Nanobody design against a Micrococcaceae DUF1918 domain-containing protein

The target is a DUF1918 domain-containing protein from Micrococcaceae, possibly a single domain of it: MYISNPSTPHPMLSSHLRKEVSSWRELTPGDTVVLLTSDKRNPRITGRVDAISDDGRYLWLLQDSGAGRRLFHKAEGYTTLLDARV

The starting nanobody, numbered sequentially along its chain, is: QVQLVESGGGLVQPGGSLRLSCVASGFTLSNYRMNWFRQAPGKEREFVAGVLRSGGSTYYADSVKGRFTVSRDDAKNTVYLQMNSLKPEDTGVYYCKRTGFTRADNLWGQGTQVTVSS

Here is the predicted structure of the unmutated complex.
Amino acid sequence: MYISNPSTPHPMLSSHLRKEVSSWRELTPGDTVVLLTSDKRNPRITGRVDAISDDGRYLWLLQDSGAGRRLFHKAEGYTTLLDARV
Amino acid sequence: QVQLVESGGGLVQPGGSLRLSCVASGFTLSNYRMNWFRQAPGKEREFVAGVLRSGGSTYYADSVKGRFTVSRDDAKNTVYLQMNSLKPEDTGVYYCKRTGFTRADNLWGQGTQVTVSS
Repeated sequence: MYISNPSTPHPMLSSHLRKEVSSWRELTPGDTVVLLTSDKRNPRITGRVDAISDDGRYLWLLQDSGAGRRLFHKAEGYTTLLDARV
Repeated sequence: QVQLVESGGGLVQPGGSLRLSCVASGFTLSNYRMNWFRQAPGKEREFVAGVLRSGGSTYYADSVKGRFTVSRDDAKNTVYLQMNSLKPEDTGVYYCKRTGFTRADNLWGQGTQVTVSS
């Protein structure tokens, strides 16, 4: 029920208003998102949306880690959570 | 000049309904995700409901889910909040917010008072 790993999202804690987004076309530059990955060493990538391609297949994210601007492709299968509070 | 203006608030009995409007001026609403917040006296401003741009997907605070419906009419540059089954705990000033790229780009309306009281 409760998380024991702070890097792993927990459904009970998602009540802090994160909205799962199935189409990247719904995102707006400046939105804060979390991309959930299958990589246990980097299970979460957090950042602000810089740009989205018109077809929603590419997302450029300004990463909170300080790693800079990074391109993601929708087909890589990330679960995308929008921080709806902001 | 860029602004958001809320209207439609008022005094209503428990169980009643109100529809709030938020009219945007000076920018094109369709390019933005839009949120409603509310604030009761002595409390922090809290999220109520929001609507994404393209497709218009909506999301709600647990306390209003099933009772409130947010929508947008981009042709009228307006966001709505339909509030049904109102409770005294819904009392507060309701604010419309346009999210921006940075916090400095966030835009808030002046608010509209909603009072739910018998």

All structures and outcomes here are computed predictions of interface quality, untested by experiment.

The first step, N106D in the binder's CDR3, is predicted to improve binding greatly. N106 has no stable partner, whereas D106 forms a salt bridge with target R85. The binder shifts, and its N35 and F37 settle against target V86. Binder R33 leaves target L82 and trades hydrogen bonds to the backbone of target A84 and V86 for one to that of R85. The new charge pair probably drives the gain, and this design becomes the current lead.

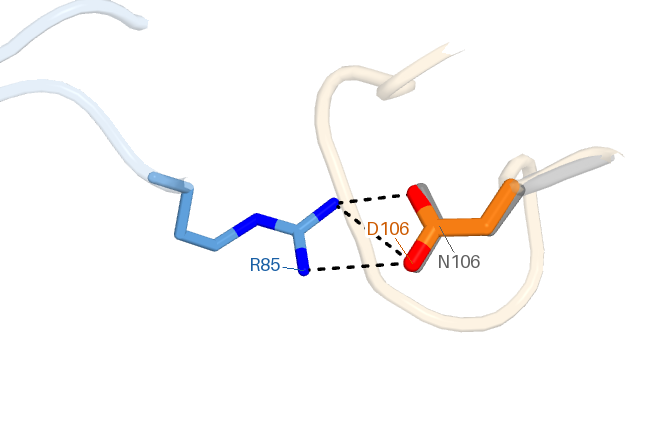
N106D beside target R85, with the old binder laid onto the new pose, the old side chain gray, the new one orange and the target blue. These views use one predicted model apiece and draw its polar contacts as dashes; the description keeps to bonds found in a majority of the models.

T58G, in CDR2, scores far below the current lead. Both residues only graze target K19, so their own contacts do not explain the drop. The pose moves, however, and binder L52 and R53 lose their packing on target L82 and E26, respectively. Glycine may loosen the backbone that positions them.

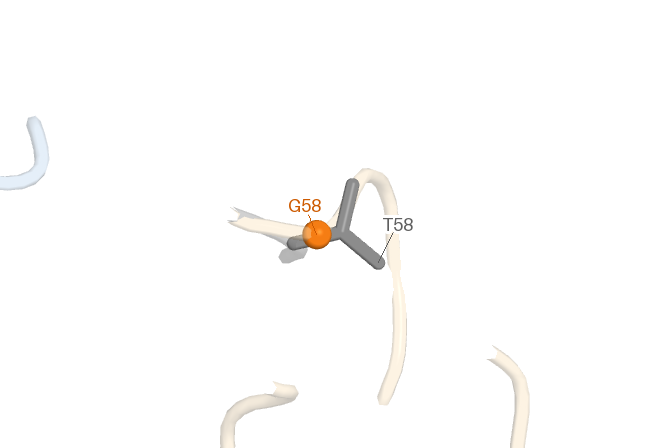
T58G, with the old binder laid onto the new pose and no target residue near enough to draw.

With D106S, the design comes out far behind in the prediction. Neutral serine gives up the salt bridge to target R85 and finds no lasting replacement, while binder N35 and F37 stop packing against target V86. This undoes much of the first step and supports a need for negative charge here. D106 stays.

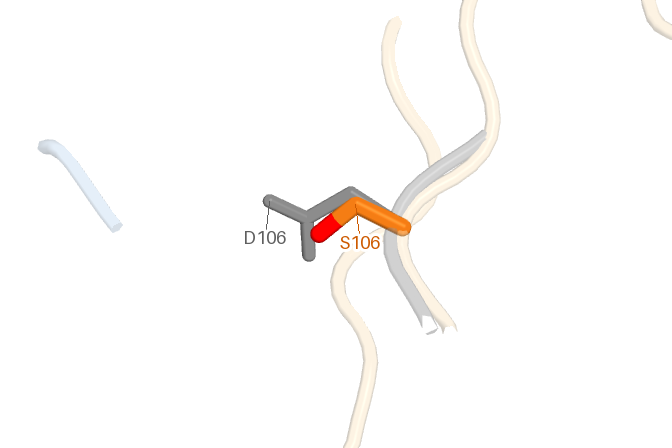
D106S, with the old binder laid onto the new pose and no target residue within drawing range.

Combining L52A, R53Y and T99Y puts the design far below the current lead. In the lead, binder L52 rests on target E26 and L82, binder R53 lies against target E26 and hydrogen-bonds to the L27 backbone, and binder T99 meets target R85 and V86. The variant cannot be placed reliably. Lost packing or crowding by the tyrosines could be responsible, but the effects cannot be separated.

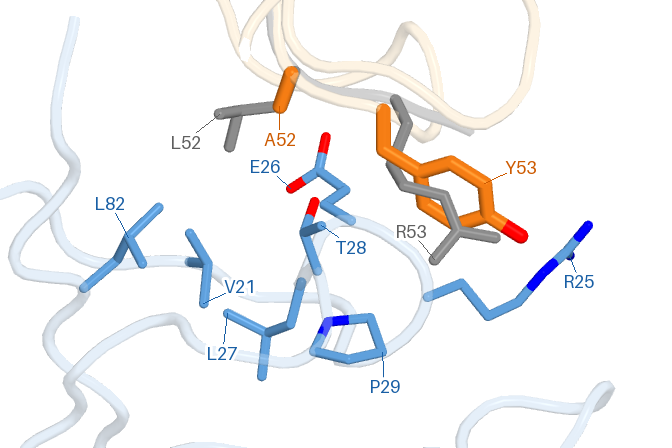
R53Y and L52A laid onto the earlier pose, near target E26, L27 and L82.

F101P, in CDR3, comes out ahead in the prediction. The phenylalanine lies against target G30, while proline only brushes target P29 and R85, and binder S54 loses a hydrogen bond to target R25. These contacts do not account for a gain; proline may instead hold the loop in a useful shape. P101 joins D106 in the current lead.

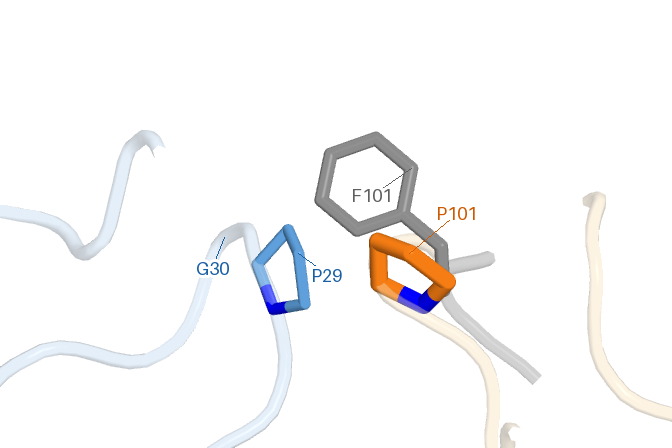
F101P beside target P29 and G30.

Together, R53K, S54A and G56L leave predicted binding about level. Lysine preserves the arginine's hydrogen bond to the target L27 backbone and its packing on E26 and T28, though not on L27. In a shifted pose, alanine largely withdraws from target R25, while leucine leans on target E26, which glycine scarcely reaches. Gains and losses may cancel, and the current lead is unchanged.

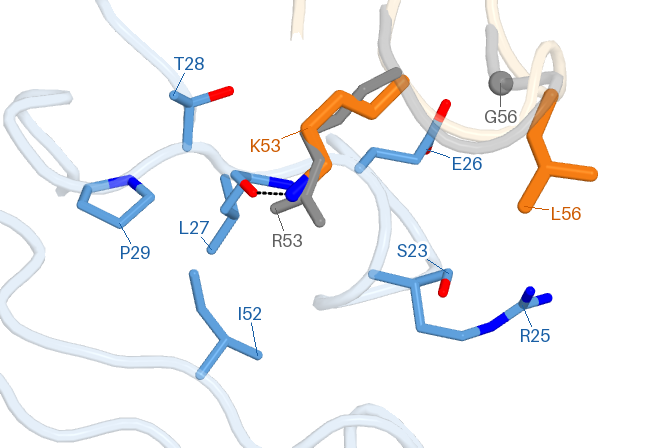
R53K and G56L near target R25, E26, L27 and T28.

R33K, in CDR1, is predicted to impair binding severely. Lysine keeps the salt bridge with target D31, but loses the arginine's packing on target A84 and hydrogen-bonds to the backbone of V86 instead of R85 as the binder shifts. Positive charge alone seems insufficient. Arginine's longer reach and broad, flat tip probably suit this site better, and R33 stays.

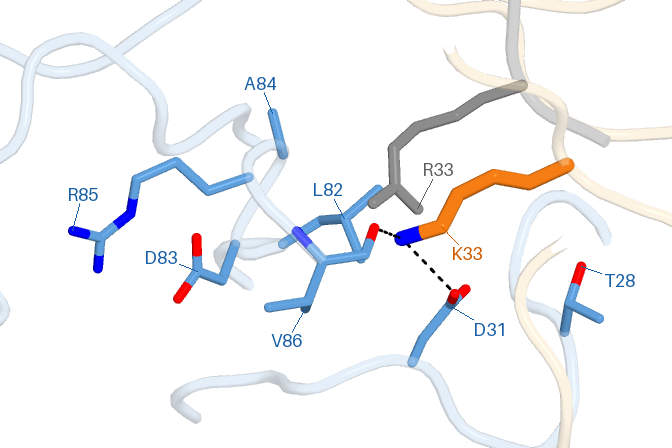
R33K with target D31, A84, R85 and V86.

A step combining L52M, T99N and P101V scores below the current lead. The binder adopts a different pose, in which methionine keeps target L82 but loses E26. Asparagine trades the threonine's packing on target R85 and V86 for contact with G30 and a hydrogen bond to the V86 backbone. Valine lands on target D50 and L62, away from the proline's light contacts. The new arrangement appears less favorable, though no one substitution can be blamed.

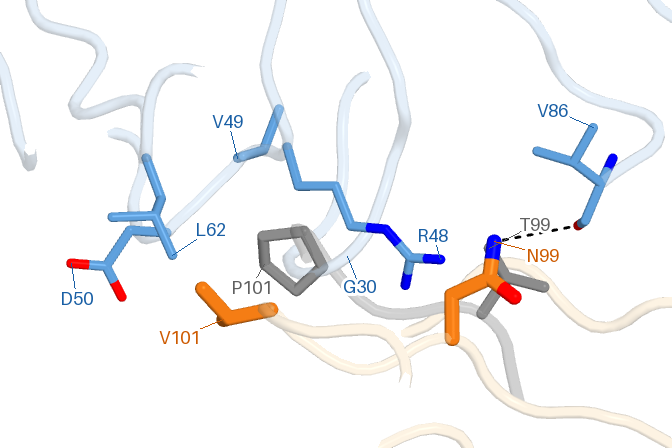
T99N and P101V near target G30, D50, L62 and V86, with the old binder laid onto the new pose.

R53H, G100L and T102R together fall behind in the prediction. Histidine stays against target E26 but loses L27 and T28, bonding to the R25 backbone instead. Binder positions 100 and 102 still hydrogen-bond to target R85 through their backbones, although the pose shifts and binder T99 no longer packs there. Histidine's shorter reach is a plausible cause, but the CDR3 substitutions may contribute. None is kept.

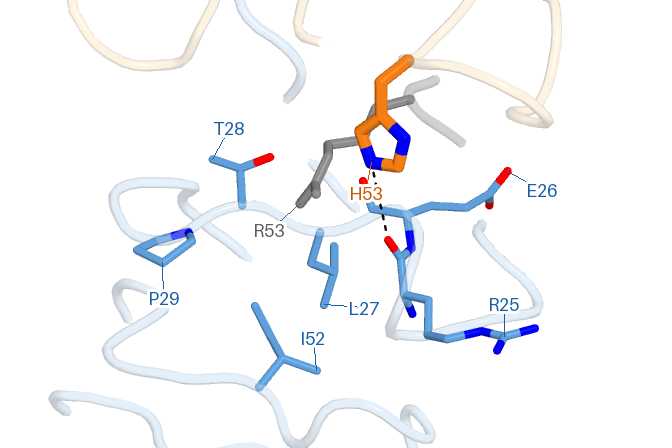
R53H beside target R25, E26, L27 and T28.

The prediction places R53L with S57R and K97L far behind the current lead. In the lead, binder R53 hydrogen-bonds to the target L27 backbone, binder S57 to target E26, and binder K97 to the target V86 backbone. The variant has no dependable pose. K97L removes a positive charge near target R85, but leucine side chains cannot donate hydrogen bonds and arginine is much bulkier than serine, so any relief is presumably outweighed.

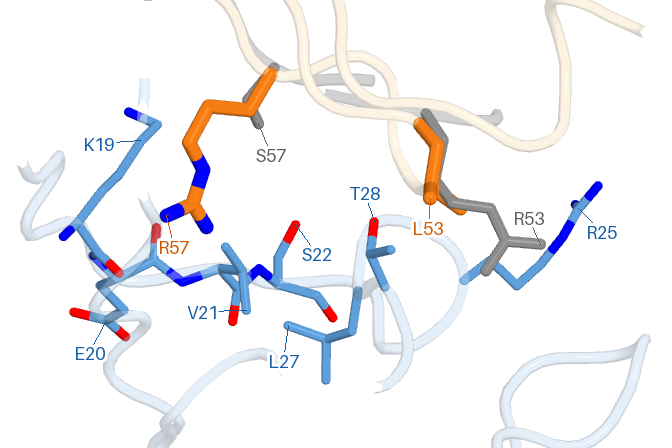
R53L and S57R laid onto the earlier pose, near target K19, V21, R25 and L27.

R33T, L52R and D106F, made together, score far below the current lead. They remove the side chains that form salt bridges with target D31 and R85, and put a charge where leucine meets target E26 and L82. No trustworthy placement emerges, and any of these changes could contribute.

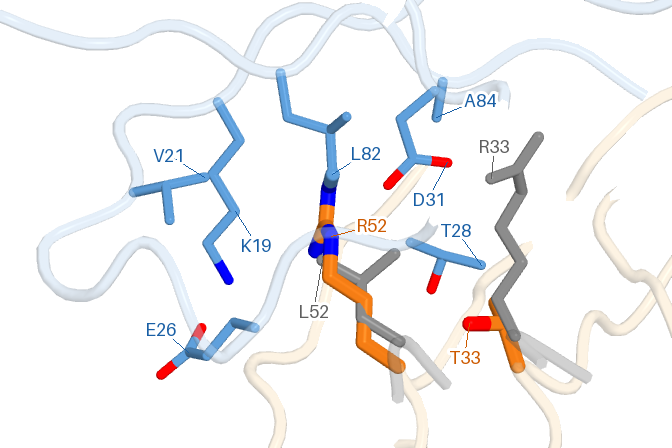
L52R and R33T near target E26, D31, L82 and A84.

On its own, S57Y is predicted to impair binding greatly. Serine hydrogen-bonds to target E26 through both backbone and side chain. Tyrosine replaces these bonds with packing across target K19, V21 and E26 and hydrogen bonds to S22, while binder L52 comes away from target L82 in the shifted pose. Touching more of the target apparently does not make up for serine's close fit, so S57 stays.

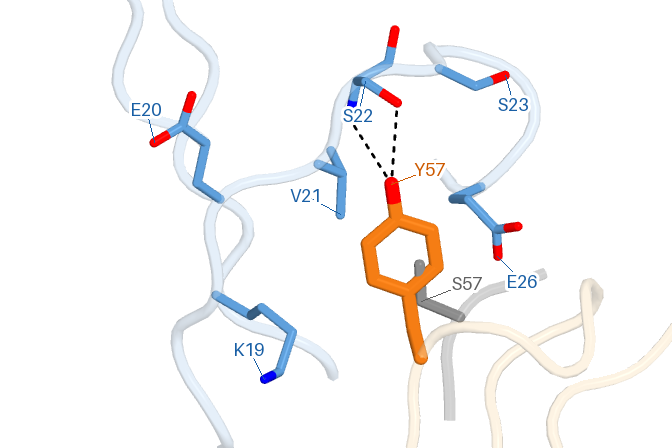
S57Y with target K19, V21, S22 and E26.

A design carrying R33Q, R53N and D106S comes out far behind in the prediction. The replacements are polar but neutral, so they cannot form the salt bridges to target D31 and R85, and asparagine may be too short to reach the target L27 backbone. The pose is too uncertain to read contacts from. D106S is already damaging alone, which leaves the cost of the other substitutions unknown.

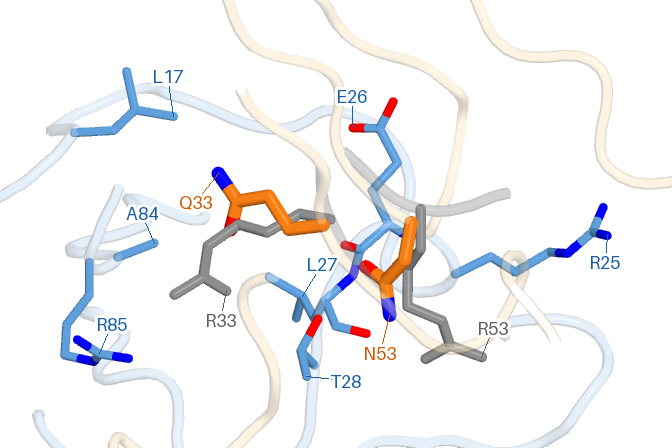
R33Q and R53N laid onto the earlier pose, near target E26, L27, A84 and R85.

L52T scores far below the current lead. Threonine gains a hydrogen bond to target E26 but loses the leucine's packing against both E26 and L82. The binder shifts, and its S54 leaves target R25. Nonpolar bulk that reaches target L82 seems more valuable here than another polar contact.

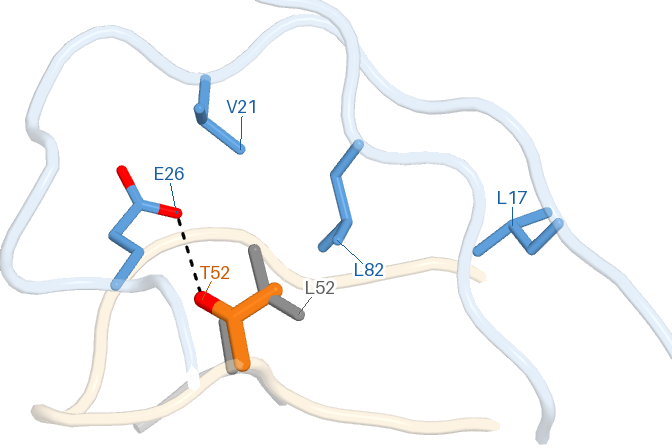
L52T among target L17, V21, E26 and L82.

S54G, G100H and R103P together are predicted to improve binding. Binder R103 holds a positive charge near target R85, whereas proline packs against that residue. Histidine keeps the backbone hydrogen bond from position 100 to target R85, and glycine only skims target R25 and E26, where serine rests on R25. Binder P101 now settles on target T28, G30 and D31, although binder T102 loses its backbone bond to target R85. Less repulsion and a better-seated CDR3 are likely reasons, but the credit belongs to the set. All three enter the current lead.

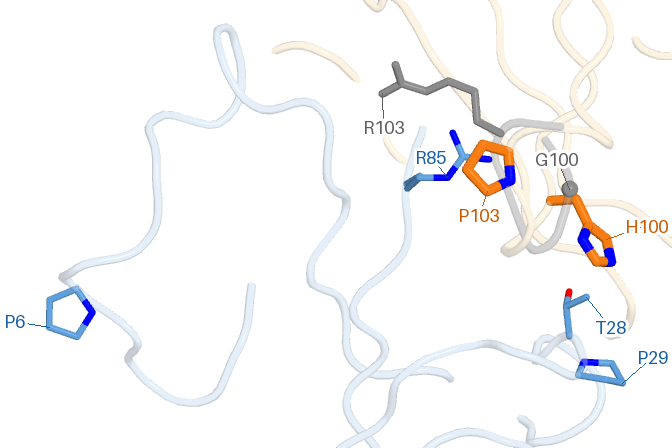
G100H and R103P near target P6, T28, P29 and R85.

With P103S, the design drops behind in the prediction. Serine makes only glancing contact with target R85, where proline packs, and the pose moves. Both are neutral, so proline appears to offer more than the absence of charge, perhaps through its ring surface or its stiffness. P103 stays.

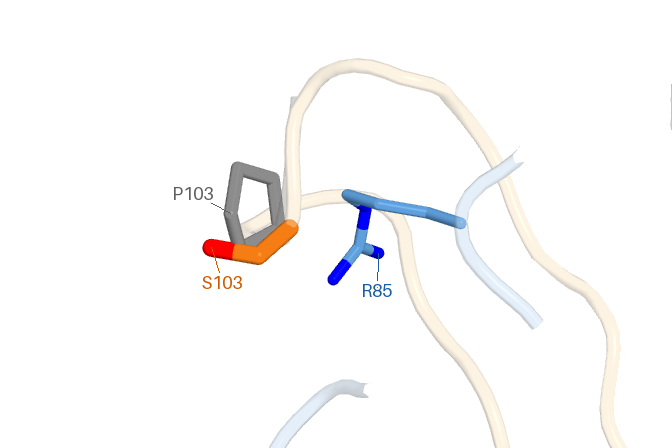
P103S beside target R85, with the old binder laid onto the new pose.

L52P scores below the current lead. Proline maintains contact with target E26 but not L82, and binder G56 loses its backbone hydrogen bond to target E26. As with threonine, the shorter side chain seems unable to span the site, and proline may also distort CDR2. L52 stays.

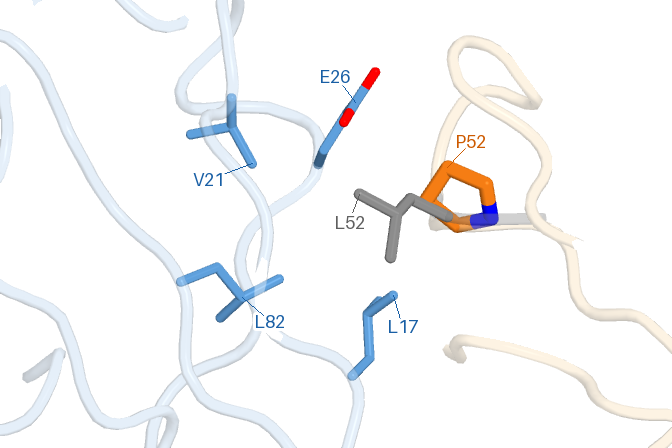
L52P among target L17, V21, E26 and L82.

The best design overall carries S54G, G100H, F101P, R103P and N106D. It scores far above the starting nanobody, and its interface is predicted with confidence.

Its sequence is: QVQLVESGGGLVQPGGSLRLSCVASGFTLSNYRMNWFRQAPGKEREFVAGVLRGGGSTYYADSVKGRFTVSRDDAKNTVYLQMNSLKPEDTGVYYCKRTHPTPADDLWGQGTQVTVSS

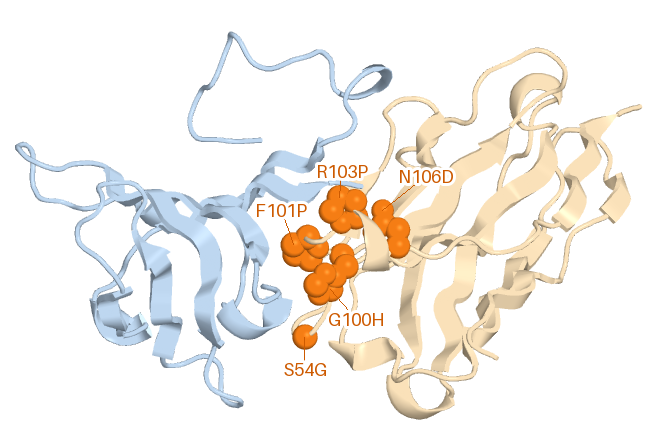
The whole final complex, with the target pale blue, the binder pale orange and side chains that differ from the start as orange spheres.

The predictions favor a binder that surrounds target R85 and V86. An aspartate at binder position 106 pairs with R85 and gives the clearest gain, while binder T99 and P103 pack against the same arginine and the H100 backbone hydrogen-bonds to it. Binder N35, F37, F47 and K97 gather around target V86. In CDR3, proline is preferred to phenylalanine at 101 and to serine at 103. Opposite target D31, binder position 33 favors arginine, and even lysine is a poor substitute.

Around target E26, the predictions favor a leucine at binder position 52 that also reaches target L82, a small hydrogen-bonding serine at 57, and threonine over glycine at 58. Binder position 53 appears to suit a long, positive side chain that bonds to the target L27 backbone, although it is only varied alongside other positions. The changes to avoid are removing the salt-bridge partners of target D31 and R85, shortening the side chain at 52 and adding bulk at 57, even when the replacement makes new contacts of its own.